Scientist: The target is the mRNA interferase YafQ: MNSKQKKAKLPRKSDHTKQFEKDWVSLSHSGRYDMRALKNTMQLLTANDEPLPAEYKDHELNGEWADHRECHVGGDFLLIYRADDKEVVFVRAGTHSELF

The starting nanobody, numbered sequentially along its chain, is: QVQLQESGGGLVQAGGSLRLSCTYSGQILGFDAMGWFRQAPGKERETVATISIFSSSTQYADAVKGRFTISRDNAKDTVYLEMNSLKPEDTAVYYCASFDDDPDSGAEVNWGQGTQVTVSS

Backbone model:
Amino acid sequence: MNSKQKKAKLPRKSDHTKQFEKDWVSLSHSGRYDMRALKNTMQLLTANDEPLPAEYKDHELNGEWADHRECHVGGDFLLIYRADDKEVVFVRAGTHSELF
Amino acid sequence: QVQLQESGGGLVQAGGSLRLSCTYSGQILGFDAMGWFRQAPGKERETVATISIFSSSTQYADAVKGRFTISRDNAKDTVYLEMNSLKPEDTAVYYCASFDDDPDSGAEVNWGQGTQVTVSS
């Protein structure tokens, strides 16, 4: 039992865009997407305890998406967000073809 | 762990209005919904209104539809219940809560301390 583990950073304040709300509703209604996995990924980013595990393939985006990051919730199911040490804003969620 | 603090309750004449506030401290970790519940003396706690955090969808008990509005201001870490056209039957302790709307999550409901609303005739 490791009760003495220290946090490396403080939790972020979370927010999301109106388009993210629309994405959430659409994804939820389809029934084809693991919304619990999306929520868990968002919780990890909000908690900001450690970097996302490597399987999330978290990385910066370029071009139109400058200042945004992308991670893989599972398979081709992606989460696009902005974050610094204090805040995280969830911007889009969906498949690669839907978002790009 | 989320701490909830209600305010805005009080005594008001029938037909009047009140706005309840629920300020949450800390991050929105582990829940996806917030709501207002109420308990009148000798009755069980009942749902008044809920709001889904990630979709902003709202639900209302039939008894309050058209009179009450739930809303959230994320910049202020606050959920509101705007209560209009108040009736003596609305007299109760009002509780703010945060919860996971997924029935299989196993997460506990976080309750506030409650705020008294008394509507005089």
């Amino acid at each position: 039992m490791n009760s003495k583990q220290k946090k490396a950073k403080l939790p972020r304040k979370s927010d999301h865009t109106k388009q993210f709300e629309k994405d959430w509703v659409s994804l939820s209604h389809s029934g084809r997407y693991d919304m619990r996995a999306l929520k868990n990924t968002m919780q990890l980013l909000t908690a900001n305890d450690e970097p996302l595990p490597a399987e999330y393939k978290d990385h910066e985006l370029n071009g139109e998406w400058a200042d945004h990051r992308e991670c893989h919730v599972g398979g081709d199911f992606l989460l696009i967000y902005r974050a610094d040490d204090k805040e995280v804003v969830f911007v889009r969620a969906g498949t690669h073809s839907e978002l790009f | 762990q989320v701490q909830l603090q209600e305010s805005g309750g009080g005594l008001v004449q029938a037909g009047g209005s009140l706005r309840l506030s629920c300020t949450y401290s800390g991050q929105i970790l582990g829940f996806d919904a917030m709501g207002w519940f109420r308990q009148a003396p000798g009755k069980e706690r009942e749902t008044v209104a809920t709001i889904s955090i990630f979709s902003s969808s709202t639900q209302y008990a039939d008894a309050v539809k058209g009179r009450f509005t739930i809303s959230r201001d994320n910049a202020k870490d606050t959920v509101y219940l705007e209560m209009n056209s108040l009736k003596p039957e609305d007299t109760a302790v009002y509780y703010c809560a945060s919860f996971d709307d997924d029935p299989d999550s196993g997460a506990e409901v976080n309750w506030g301390q409650g705020t008294q609303v008394t509507v005089s005739s």

Colleague: All structures and binding outcomes here are computed, with no experimental measurements behind them.

Scientist: Does F54V, in the binder's CDR2, strengthen or weaken the complex?

Colleague: It weakens the predicted complex greatly. F54 rests against the target's helical residues W24 and M42, and with valine the binder has no reliable placement. A short, branched side chain probably cannot cover that hydrophobic surface as a ring does.

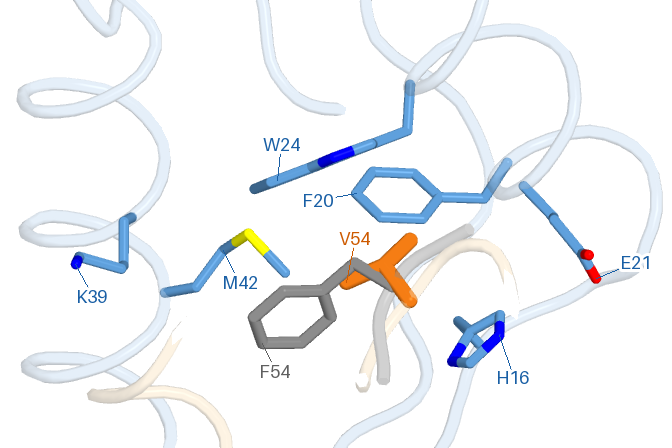
F54V is shown near the target's W24 and M42, with the old side chain gray, the new one orange and target residues blue. These views use one predicted model apiece and draw its polar contacts as dashes; the text goes by what most predictions agree on, which may be fewer bonds.

Scientist: Do L29F and S56K make this a better binder?

Colleague: No, a worse one in the predictions. L29 in CDR1 lies against the target's T46 and A47, and S56 in CDR2 hydrogen-bonds to its E21. The variant's position is uncertain. The ring may be too bulky, or lysine too long to replace serine's close bond despite its suitable charge.

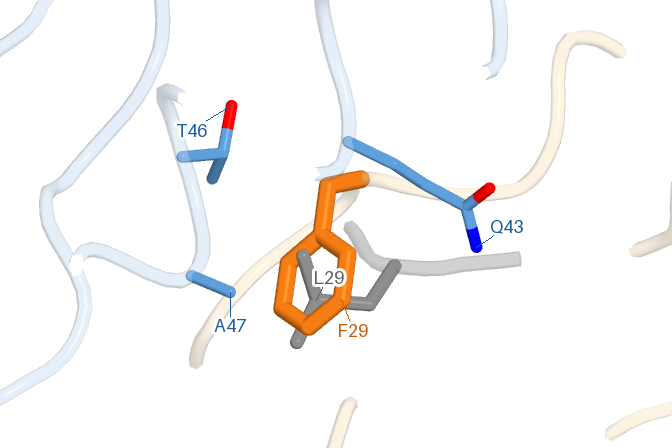
L29F is shown with the target's Q43, T46 and A47.

Scientist: Is the binder improved by Q27D, I53T and S55K?

Colleague: It appears not; predicted binding worsens sharply. Q27 in CDR1 contacts the target's P11, while in CDR2 the I53 backbone hydrogen-bonds to the target's H16 and S55 sits against its W24. No dependable arrangement emerges afterward. Two charges arrive beside largely nonpolar partners, which may be costly, but the three effects cannot be separated.

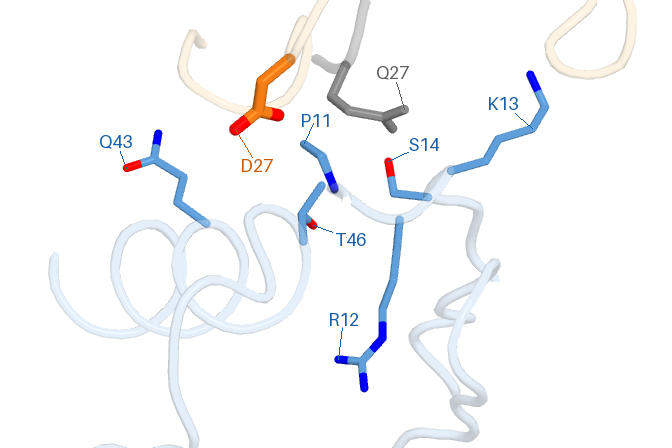
Q27D is laid onto the earlier design's pose beside the target's P11, R12 and K13.

Scientist: Are Q27W and S56G an upgrade over the parent sequence?

Colleague: No, a large predicted downgrade, with no clear docking position. Tryptophan puts a much bigger group where glutamine meets the target's P11, and glycine removes the hydroxyl available to its E21. Either crowding or a lost hydrogen bond could be responsible.

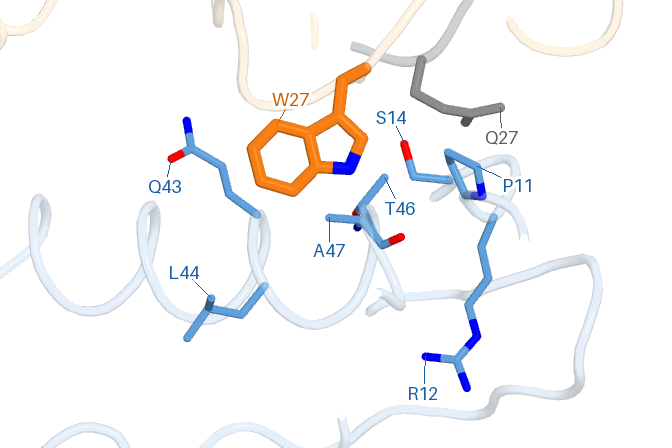
Q27W is overlaid on the earlier design's pose near the target's P11, Q43 and T46.

Scientist: Is binding lost with L29I, S52E and I53L?

Colleague: Yes, predicted binding declines. I29 keeps leucine's contacts with the target's T46 and A47 and adds P11. In CDR2, where S52 has no consistent partner, E52 lies against the target's W24 and forms a salt bridge with its K39. However, L53 only grazes the target's H16, and the backbone hydrogen bond is gone. New contacts evidently do not guarantee a better interface.

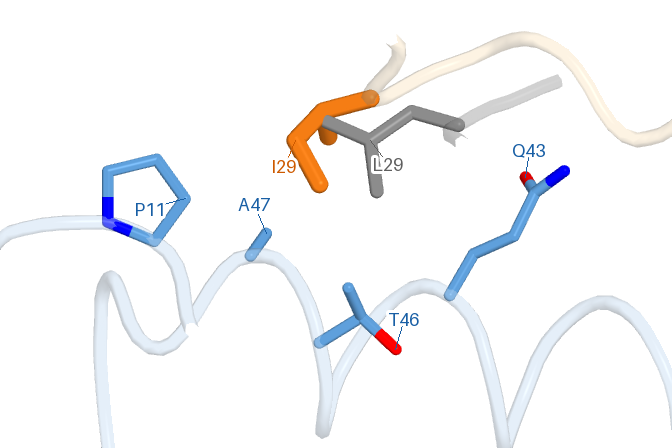
L29I is shown among the target's P11, Q43, T46 and A47.

Scientist: Does F54L strengthen or weaken the complex?

Colleague: It weakens it severely in the model. Where phenylalanine meets the target's W24 and M42, leucine yields no trustworthy fit. Leucine is larger than valine and also hydrophobic, so I infer that this site needs the breadth and flatness of a ring.

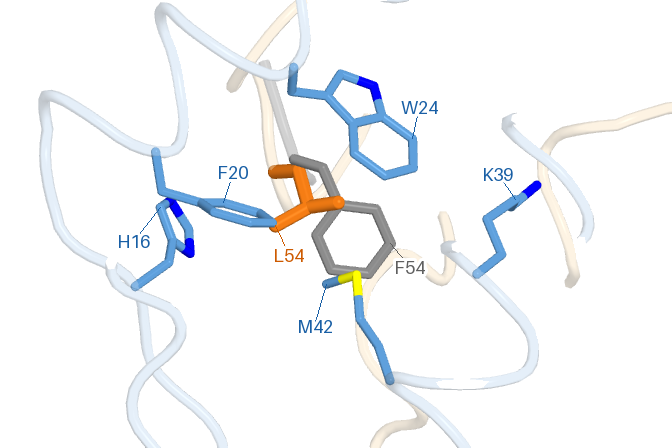
F54L is shown with the target's F20, W24, K39 and M42.

Scientist: Do G30L and S56D make a better binder?

Colleague: No, a much worse one, as computed. G30 in CDR1 just brushes the target's Q43, and S56 bonds to its E21; the variant has no well-defined placement. Leucine may not fit where glycine does, and aspartate could repel E21. All three replacements of S56 so far accompany losses, though always alongside another substitution.

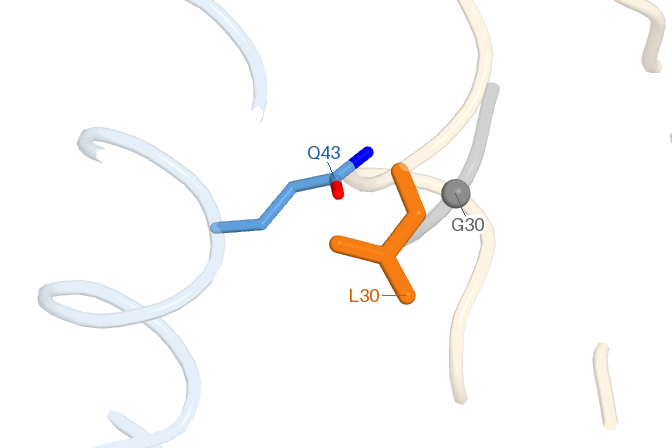
G30L is laid onto the earlier design's pose next to the target's Q43.

Scientist: Is the binder improved by L29I alone?

Colleague: It appears so; predicted binding improves, and this becomes the parent sequence. The side chain's contacts shift from the target's T46 and A47 to Q43 and T46, about one helical turn apart. Isoleucine stays hydrophobic but branches closer to the backbone, which may seat it better against that helix. The earlier triple variant's decline therefore probably involves S52E or I53L.

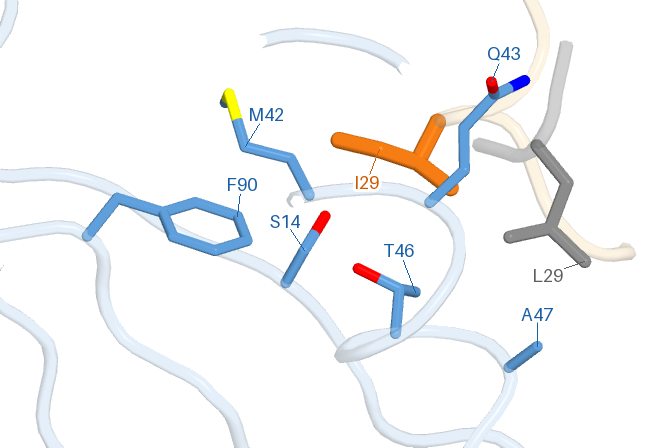
L29I is shown with the target's S14, M42, Q43, T46 and A47.

Scientist: Is I53L an upgrade over this parent sequence?

Colleague: No, it's a steep predicted downgrade. In the new parent sequence, I53 makes only glancing contact with the target's H16, and L53 does the same, so the contacts don't explain the result. Isoleucine might help shape the loop that presents the neighboring F54.

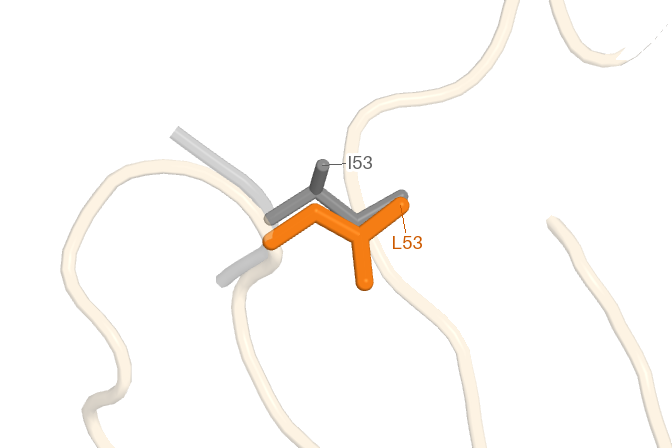
I53L is shown with no target residue close enough to be drawn.

Scientist: Is binding lost with S52E and S57R?

Colleague: No, a great deal is gained in the prediction, and both are carried forward. Neither CDR2 serine has a consistent target contact. R57 now hydrogen-bonds to the target's H29, while E52 has no regular partner, lacking even its earlier salt bridge to K39. Arginine's reach is a plausible explanation, but the gain belongs to the pair, since neither is tried alone.

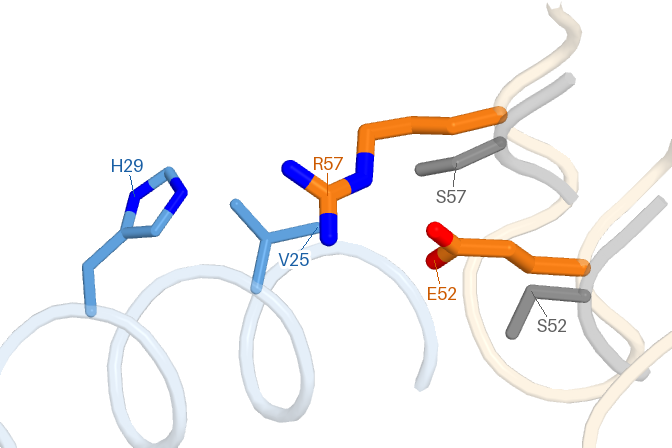
S57R and S52E are shown with the target's V25 and H29.

Scientist: Does F54Q strengthen or weaken the complex?

Colleague: It is predicted to weaken it drastically. F54 now nestles against the target's W24, K39 and M42, and glutamine leaves the binding geometry unresolved. A polar amide seems a poor match for an indole ring, a methionine and lysine's hydrocarbon stem. Like valine and leucine, it lacks the aromatic face this patch appears to favor.

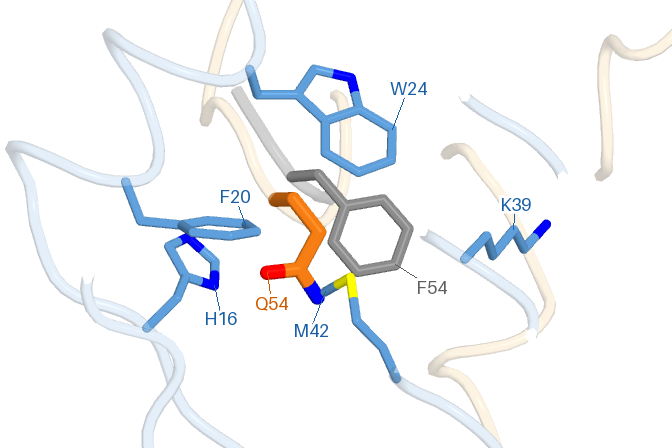
F54Q is overlaid on the earlier design's pose near the target's W24, K39 and M42.

Scientist: Do I53L and S105Y together make a better binder?

Colleague: No, the model makes it a worse one. Position 53 skims the target's H16 with either side chain, and position 105 in CDR3 has no lasting contact as serine or tyrosine. The contacts offer no explanation, though I53L's earlier result makes it the likelier cause.

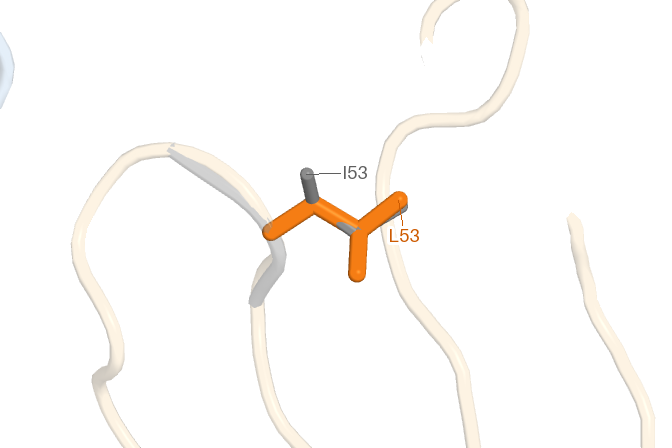
I53L appears in close-up, with no target residue near enough to draw.

Scientist: Is the binder improved by F31E, S55F and D100N?

Colleague: It appears not; computed binding is far worse. In the parent sequence, F31 in CDR1 lightly touches the target's K39, S55 brushes its E21, W24 and V25, and D100 in CDR3 forms a salt bridge with K39. The variant cannot be placed with confidence. Asparagine removes that bridge's negative charge, phenylalanine may crowd the helix, and losing the ring at 31 may unsettle CDR1. Any of these could contribute.

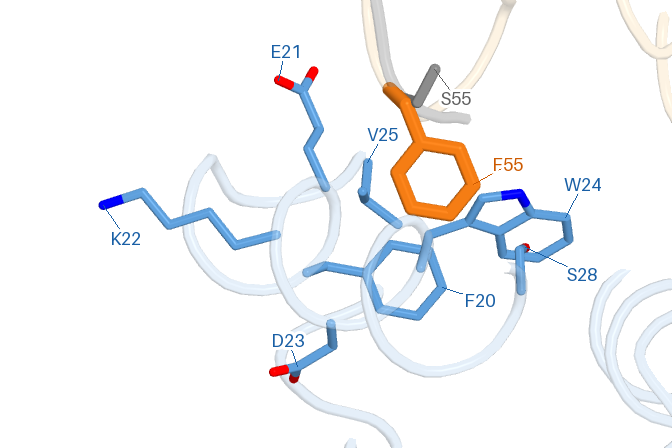
S55F is laid onto the earlier design's pose by the target's E21, W24 and V25.

Scientist: Are I53L and A107G an upgrade over the parent sequence?

Colleague: No, a major predicted downgrade. Position 53 again hardly meets the target's H16, and neither alanine nor glycine at 107 in CDR3 engages the target consistently. The contacts don't account for the loss, but it resembles that of I53L alone, so it says little about A107G.

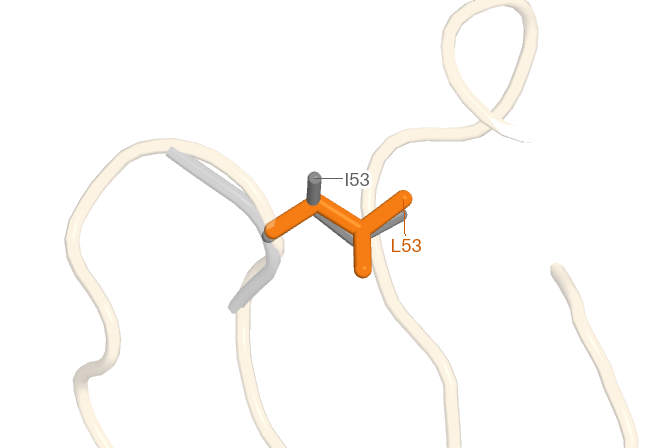
I53L is shown without target residues, as none lies close enough.

Scientist: Is binding lost with D32E and I53Y?

Colleague: Yes, predicted binding falls heavily, and no convincing complex emerges. D32 in CDR1 forms a salt bridge with the target's K39; glutamate keeps the charge, but its extra carbon could misplace it. Tyrosine adds bulk where I53 only skirts the target's H16. Since even leucine is costly at 53, D32E is not necessarily at fault.

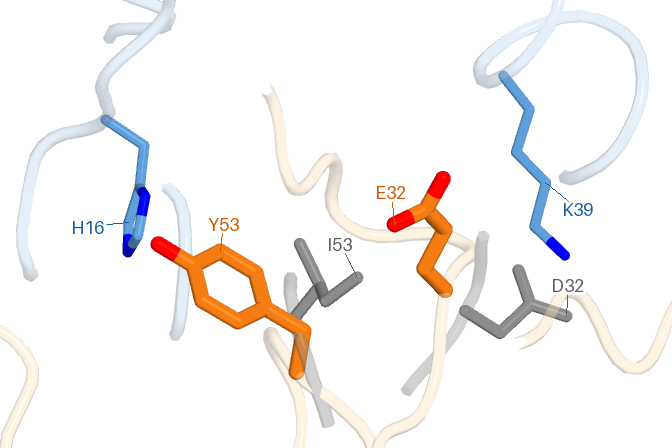
D32E and I53Y are shown with the target's H16 and K39.

Scientist: Do G30A, F31Y and A107G strengthen or weaken the complex?

Colleague: They strengthen it in the model, and all three are kept. In the parent sequence, the G30 backbone hydrogen-bonds to the target's K39, and A30 preserves that bond. Y31 touches K39 as lightly as F31 does, and position 107 still has no stable contact. These unchanged contacts don't explain the gain. Alanine might steady CDR1 by restricting its backbone, but no single substitution can be credited.

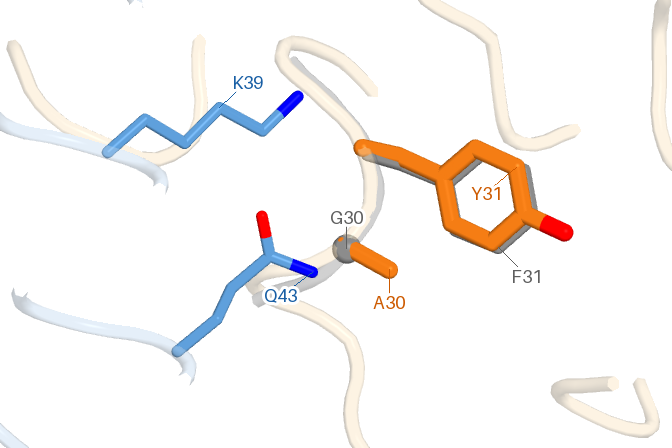
G30A and F31Y are shown beside the target's K39 and Q43.

Scientist: Which design is best overall?

Colleague: That last variant, carrying L29I, G30A, F31Y, S52E, S57R and A107G. Its interface is confidently modelled, and its predicted binding is far better than the starting design's.

Its sequence is: QVQLQESGGGLVQAGGSLRLSCTYSGQIIAYDAMGWFRQAPGKERETVATIEIFSSRTQYADAVKGRFTISRDNAKDTVYLEMNSLKPEDTAVYYCASFDDDPDSGGEVNWGQGTQVTVSS

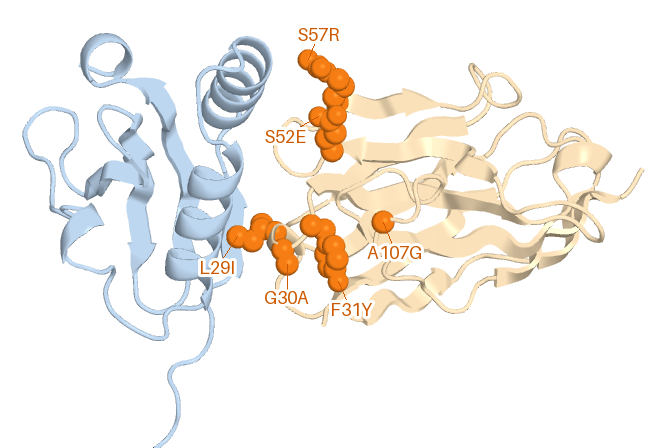
The whole final complex shows the target in pale blue and the binder in pale orange, with side chains that differ from the start as orange spheres.

Scientist: What does this target want from a binder?

Colleague: The predictions favor two hydrophobic anchors. The binder's F54 lays an aromatic ring against the target's W24, K39 and M42, and its branched I29 fits against the target's S14, M42, Q43 and T46, with the binder's Q27 also meeting T46.

Around them, the model favors matched polar partners. The target's K39 takes salt bridges from the binder's D32 and D100 and a hydrogen bond from its A30 backbone. The binder's small S56 bonds to the target's E21, and its long R57, introduced with E52, ends up against the target's V25. In the framework, N74 hydrogen-bonds to the target's K13 and S14, and D77 pairs with K13, though neither framework position is varied.

The clearest things to avoid, by these predictions, are replacing F54 with a nonaromatic side chain and changing I53 to leucine, despite how little it touches the target. Bulky groups at binder positions 27, 29, 30 and 55, and replacements of D32, S56 or D100, also look unfavorable, but that evidence comes only from combined substitutions.